Designing a minibinder against S-adenosylmethionine decarboxylase

The target is the S-adenosylmethionine decarboxylase proenzyme of Magnetovibrio blakemorei, the precursor of an enzyme of polyamine synthesis.

Target sequence: MEDATTPQAEPQTLYPVIDNTKDYFIERDGVRYAGNHVLVEVWDAIHLDNPTIIEAALCQGARDAGATILHSHFHHFSPYSGVSGVVVLAESHISIHTWPEKAYAAIDIFMCGDCDPHDALPSIKKALQPKSMDVSAHKRGVIK

The binder is a 63-residue design in which two helices, joined by a loop, face the target.

Starting binder: GRRFTEDEIRQLYAAAFASALSEFRELYRRNGYKYTPEIRREALRLFARLDERFEEIEREYNQ

The two are predicted to dock like this:
Amino acid sequence: MEDATTPQAEPQTLYPVIDNTKDYFIERDGVRYAGNHVLVEVWDAIHLDNPTIIEAALCQGARDAGATILHSHFHHFSPYSGVSGVVVLAESHISIHTWPEKAYAAIDIFMCGDCDPHDALPSIKKALQPKSMDVSAHKRGVIK
Amino acid sequence: GRRFTEDEIRQLYAAAFASALSEFRELYRRNGYKYTPEIRREALRLFARLDERFEEIEREYNQ
Repeated sequence: MEDATTPQAEPQTLYPVIDNTKDYFIERDGVRYAGNHVLVEVWDAIHLDNPTIIEAALCQGARDAGATILHSHFHHFSPYSGVSGVVVLAESHISIHTWPEKAYAAIDIFMCGDCDPHDALPSIKKALQPKSMDVSAHKRGVIK
Repeated sequence: GRRFTEDEIRQLYAAAFASALSEFRELYRRNGYKYTPEIRREALRLFARLDERFEEIEREYNQ
């Protein structure tokens, strides 16, 4: 009669990371966590109004990082807005919003398990040719 | 046309993407984390609705 005392293990995540038999959490330097989250500010870039180029760059970045792509969706707003898109991965995602009129894009790369979001950046940099990229990294789902 | 602040536009787009990703995650979870052709078709419908919402936002707030 002790089953009612199990707490909820963790908050809902946006991306399921668990197969029936597999835990995608990684342990490093004594810290266990769900994944790595990289936020990228892309400055003075080009092709920010081209969803085909952007999709190709993000998908290649995901493959370069070792991620499995499930789906992608990119929307090109009117001439007064840019492109918004998402690449849905088995354990995670990449998302982007662009402002071509400001030569700026915001990219969010979350990857679980063995994948490192930093590995996606060379493809993005090659395709969008920014003058700078500001990158910040965060561990997500830290337990213990 | 109607004016948006940059923050309002970013919030609307971010919320719409977050909602769509959450719906897809639930769809994927209910299917035992298997990405079947049926799940892909459902995901396409979900993201088509997201596309329509983006077009509505653009139309209503930029008139």

The site is a sheet bordered by loops. Its strands offer hydrophobic side chains (Leu70, Phe77, Val86, Val88, Trp99) alongside histidines such as His71, His73, His75 and His97. Every structure here, and every judgment that a change helps or harms binding, is computed rather than measured. All changes are made in the binder, and the starting design is our first lead.

1. Binder Glu6 has no steady contact, Phe17 rests on target Gly85 and Val86, and Phe24 on target Leu70 and Val88. Would a variant with E6K, F17I and F24W be preferred over the current lead? No, predicted binding is about equal. Lys6 reaches target Tyr80, Ile17 meets Ser84 and Gly85, and Trp24 keeps only Val88. The binder shifts and loosens its hold on Leu70, so gains may offset losses.

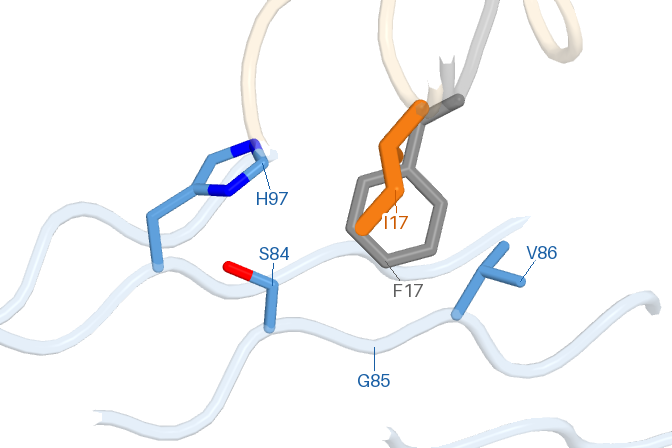
F17I near target Ser84, Gly85, Val86 and His97, with the old side chain gray, the new one orange and target residues blue. Dashes in these pictures mark polar contacts in a single prediction; the text goes by what most predictions agree on, which may be fewer bonds.

2. Binder Arg10 lies against target Trp99, while Asp51 touches target His73 and hydrogen-bonds to His75. True or false: R10L with D51T strengthens binding? False; predicted binding is essentially unchanged. In a shifted pose, Leu10 contacts target Phe77 and Trp99, and Thr51 hydrogen-bonds to His73, apparently an even trade.

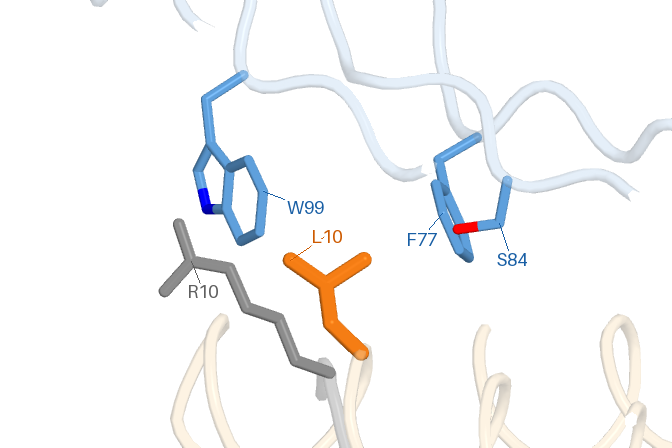
R10L with target Phe77, Ser84 and Trp99.

3. Binder Arg25 and Tyr33 have no steady partners, and Glu58 grazes target Phe77 and Ser78. Are R25T, Y33W and E58I a help, a hindrance or neither? A predicted hindrance. The variant cannot be placed reliably, and the sparse original contacts do not explain why.

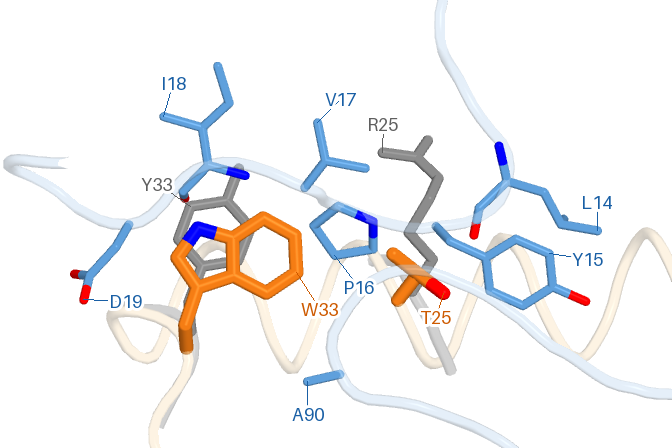
Y33W and R25T near target Tyr15, Pro16, Ile18 and Ala90.

4. In the binder's loop, Tyr35 leans on target Leu70 and hydrogen-bonds to its backbone and to His71. How does Y35K compare with the current lead? It is expected to underperform, and its placement is uncertain. Flexible lysine probably cannot replace a ring that both covers leucine and positions a hydroxyl.

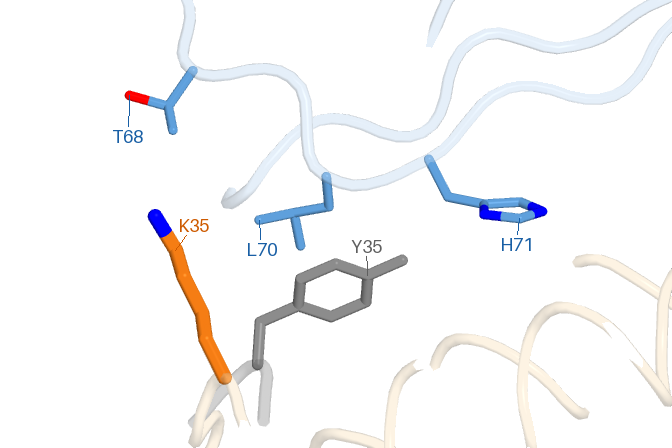
Y35K with target Thr68, Leu70 and His71.

5. Binder Tyr33, also in the loop, lacks a steady contact. Would Y33R engage the target better? No, the prediction favors neither design. Arg33 forms a salt bridge with target Glu91, but such a pairing at the rim may barely repay the water it displaces.

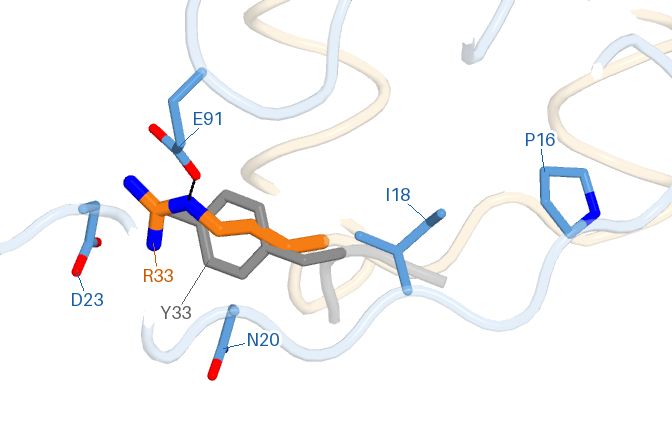
Y33R with target Ile18, Asp23 and Glu91.

6. Binder Arg10 still meets target Trp99, and Asp51 target His73 and His75. Is it true that R10M with D51P improves binding? False; predicted binding weakens, with no dependable pose. Proline tends to disrupt helices and cannot hydrogen-bond to the histidines, making it the likelier cause, though the changes come together.

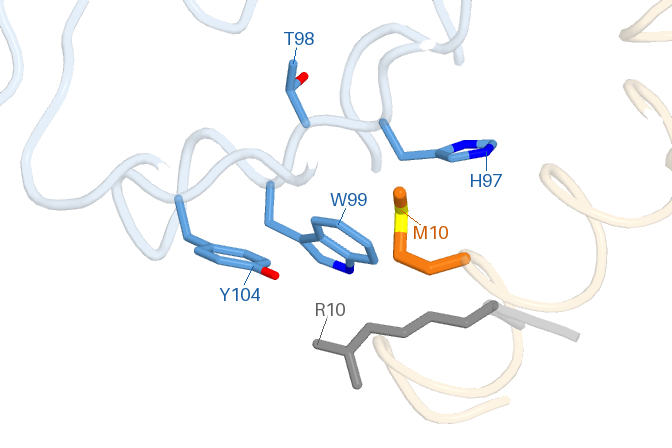
R10M with target His97, Thr98 and Trp99.

7. Binder Ala18 has no steady partner, Asp51 engages target His73 and His75, and Phe54 just brushes His75. What is your verdict on A18G, D51R and F54L? Neither help nor hindrance, by prediction. The pose moves, Gly18 stays clear, and Arg51 only skims target His73. Leu54 settles against His75 and Phe77, perhaps compensating for the lost hydrogen bond.

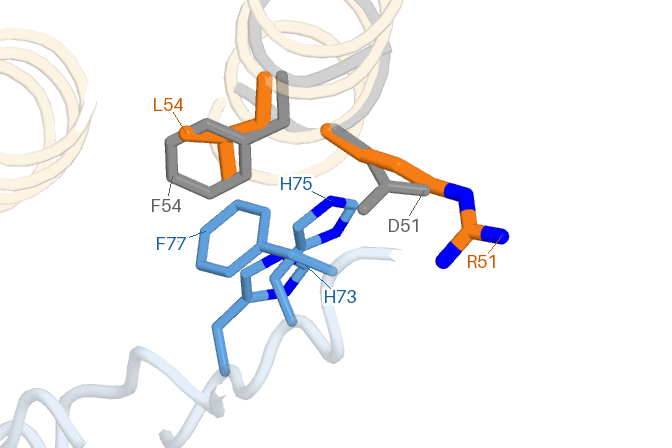
D51R and F54L with target His73, His75 and Phe77.

8. Binder Arg29 makes no steady contact, while Asp51 hydrogen-bonds to target His75 and touches His73. How does R29A with D51Q compare? It is predicted to outperform the current lead, and both changes carry forward. Ala29 remains uninvolved, but Gln51 hydrogen-bonds to both histidines, plausibly because its longer amide can donate and accept. As the pose shifts, binder Tyr13 bonds to target His75, Phe47 reaches target Val88 and Tyr61 target Phe77, although binder Leu44 leaves target His71.

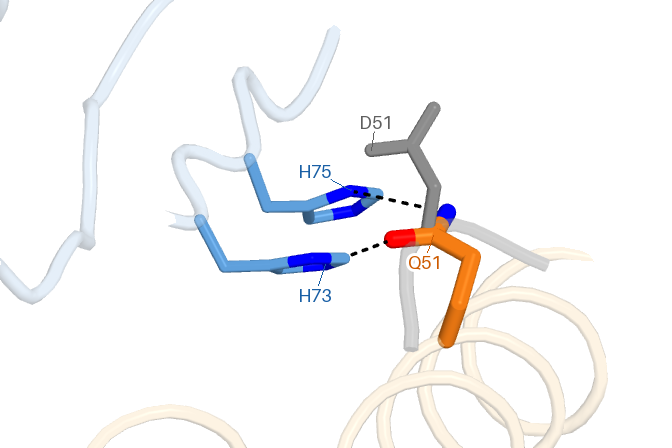
D51Q with target His73 and His75.

9. In the current lead, Glu6 touches target Tyr80 near the like-charged Glu101, Ala14 meets target His97, and Phe17 spans target His73, Ser84, Gly85 and Val86. Would E6L, A14I and F17T be preferred? Yes, predicted binding is far better, and this becomes the current lead. Leu6 keeps Tyr80 without the charge, Ile14 covers His97 and Trp99, and Thr17 touches His97. Less repulsion and a closer fit are plausible reasons, but no change can be credited alone.

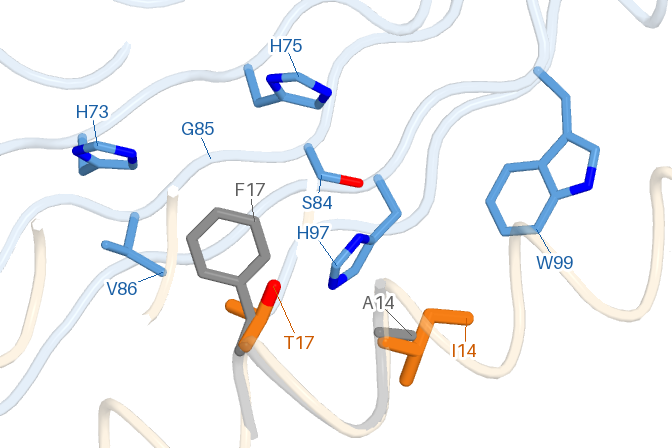
F17T and A14I with target His73, Ser84, Val86, His97 and Trp99.

10. Binder Asn31, at the end of the first helix, has no steady contact. True or false: N31G strengthens binding? False; the prediction is essentially unchanged. Gly31 makes no steady contact either, so this position probably contributes little.

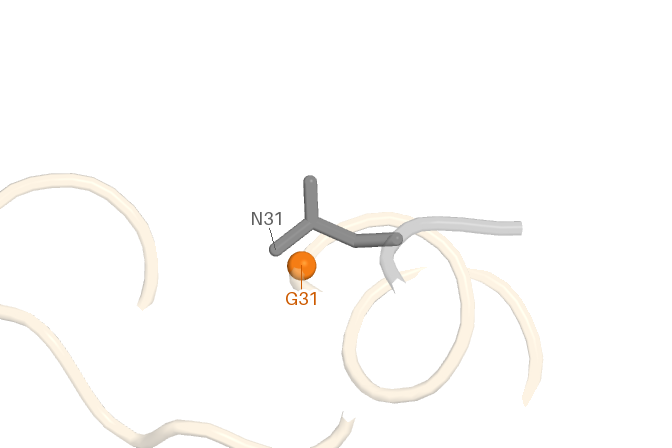
N31G, with no target residue close enough to draw.

11. Binder Arg10 now touches target Tyr80 and Trp99 and forms a salt bridge with Glu101, while Tyr35 rests on target Leu70. Do R10V and Y35V help, hinder or do neither? They are predicted to hinder greatly. Val35 still meets Leu70, but Val10 keeps only Trp99. The lost salt bridge, absent when leucine was tolerated here, may matter, as may the missing tyrosine ring.

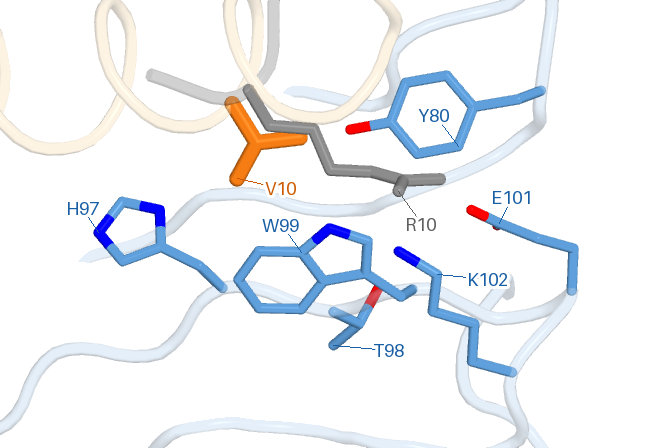
R10V with target Tyr80, Trp99 and Glu101.

12. Binder Gln51 hydrogen-bonds to target His73 and His75, Phe54 lies on His75, and Glu58 touches target Phe77 and Pro79 and bonds to Ser78. How do Q51L, F54W and E58K fare against the current lead? Far worse, in the model. Leu51 meets target His71 and His73, Trp54 spreads from His73 to Val86, and Lys58 touches His75. The binder shifts, and its Tyr28 leaves target Leu70. The tryptophan's broad coverage seemingly cannot make up for lost hydrogen bonds and displaced packing.

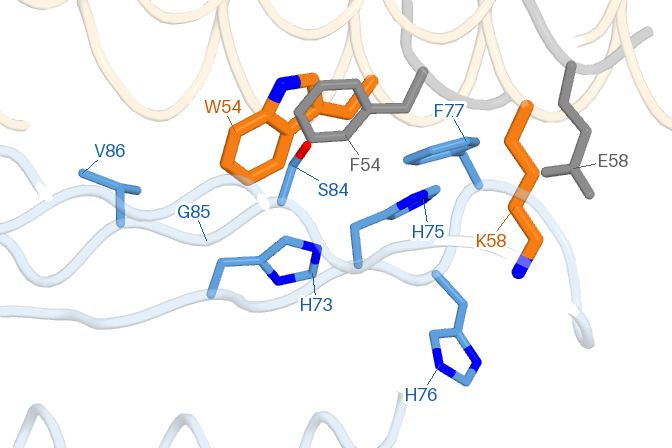
F54W and E58K with target His73, His75, Phe77 and Val86.

13. Binder Ile9 contacts target Phe77, and Phe54 target His75. Would I9L with F54N be preferred? No, the current lead is predicted to bind far better. Both positions keep their partners, and contacts appear elsewhere, but binder Gln51 loses its hydrogen bond to target His75. Polar asparagine may support this patch poorly, though the contacts hardly explain so large a drop.

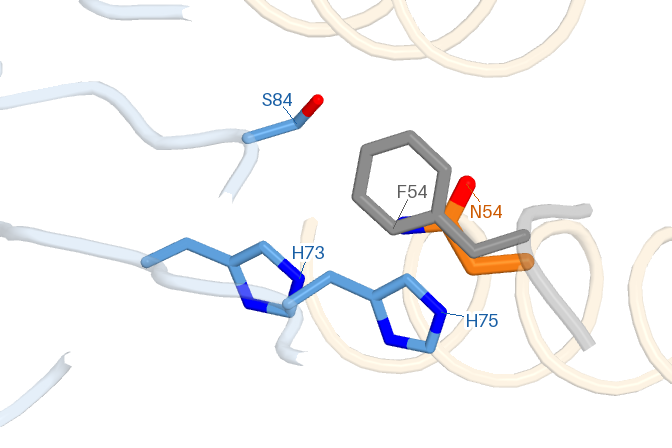
F54N with target His73, His75 and Ser84.

14. Binder Tyr13 lies across target His75, Phe77 and Ser84, Thr17 touches target His97, and Phe54 target His75. Is it true that Y13A, T17Y and F54L strengthen binding? False; predicted binding is much weaker, and no trustworthy pose emerges. Leu54 was tolerated in trial 7, so suspicion falls on the lost ring at 13 or renewed bulk at 17.

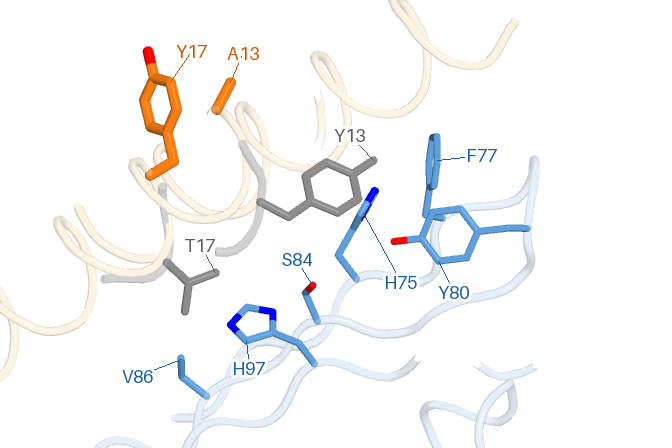
T17Y and Y13A with target His75, Phe77, Ser84 and His97.

15. Binder Ala43, in the second helix, has no steady contact in the current lead. Is A43T a help, a hindrance or neither? A predicted help, and it joins the current lead. Thr43 reaches target His71, so the slightly larger side chain probably fills a gap.

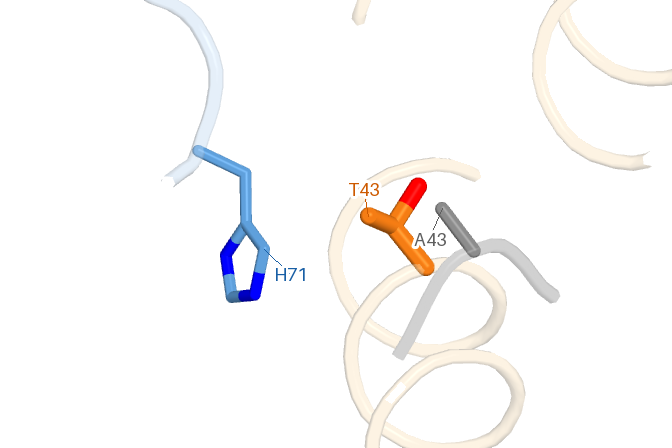
A43T with target His71.

16. Binder Leu6 touches target Phe77 and Tyr80, Phe24 covers target Leu70 and Val88, and Gly32 has no steady partner. How do L6G, F24K and G32K compare with the current lead? They are expected to do far worse, and the binder cannot be positioned with confidence. Glycine removes a side chain from the aromatic patch, and Lys24 would put a charge against hydrophobic residues. Either could contribute, as could a stiffer loop.

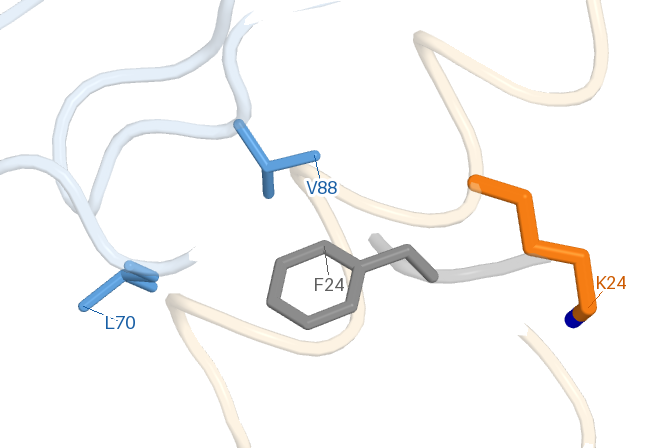
F24K with target Leu70 and Val88.

The best design is that of trial 15, carrying E6L, A14I, F17T, R29A, A43T and D51Q. It is predicted to bind far better than the start, through a confidently modelled interface.

Final binder: GRRFTLDEIRQLYIAATASALSEFRELYARNGYKYTPEIRRETLRLFARLQERFEEIEREYNQ

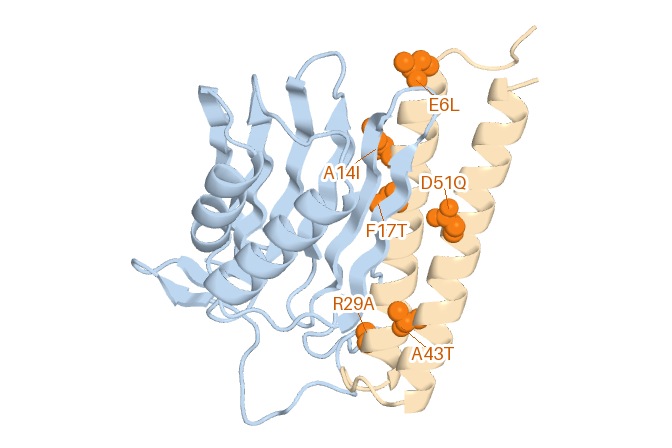
The final complex, with the target pale blue, the binder pale orange and side chains that differ from the start as orange spheres.

What does this target want? The predictions favor hydrophobic cover at both ends of the site. At one end, binder Leu6, Tyr13, Ile14 and Tyr61 share target Phe77, Tyr80 and Trp99, while binder Arg10 pairs with target Glu101. At the other, the rings of binder Phe24, Tyr28 and Tyr35 surround target Leu70, with Tyr35 also bonding to its backbone. Binder Arg25 hydrogen-bonds to the backbone of target Leu89, Ala90 and Ser92.

In between, binder Leu21 and Phe47 cover target Val86. The predictions favor small threonines at binder positions 17 and 43, against target His97 and His71, and an amide at 51 that bridges target His73 and His75, with hydrophobic support from binder Phe54.

They argue against an acid near target Glu101, lysine at binder position 24 or 35, proline or leucine at 51, and stripping the side chains from 6 or 13. Most of these lessons come from grouped changes; only the predicted gain from Thr43 and loss from Lys35 are isolated.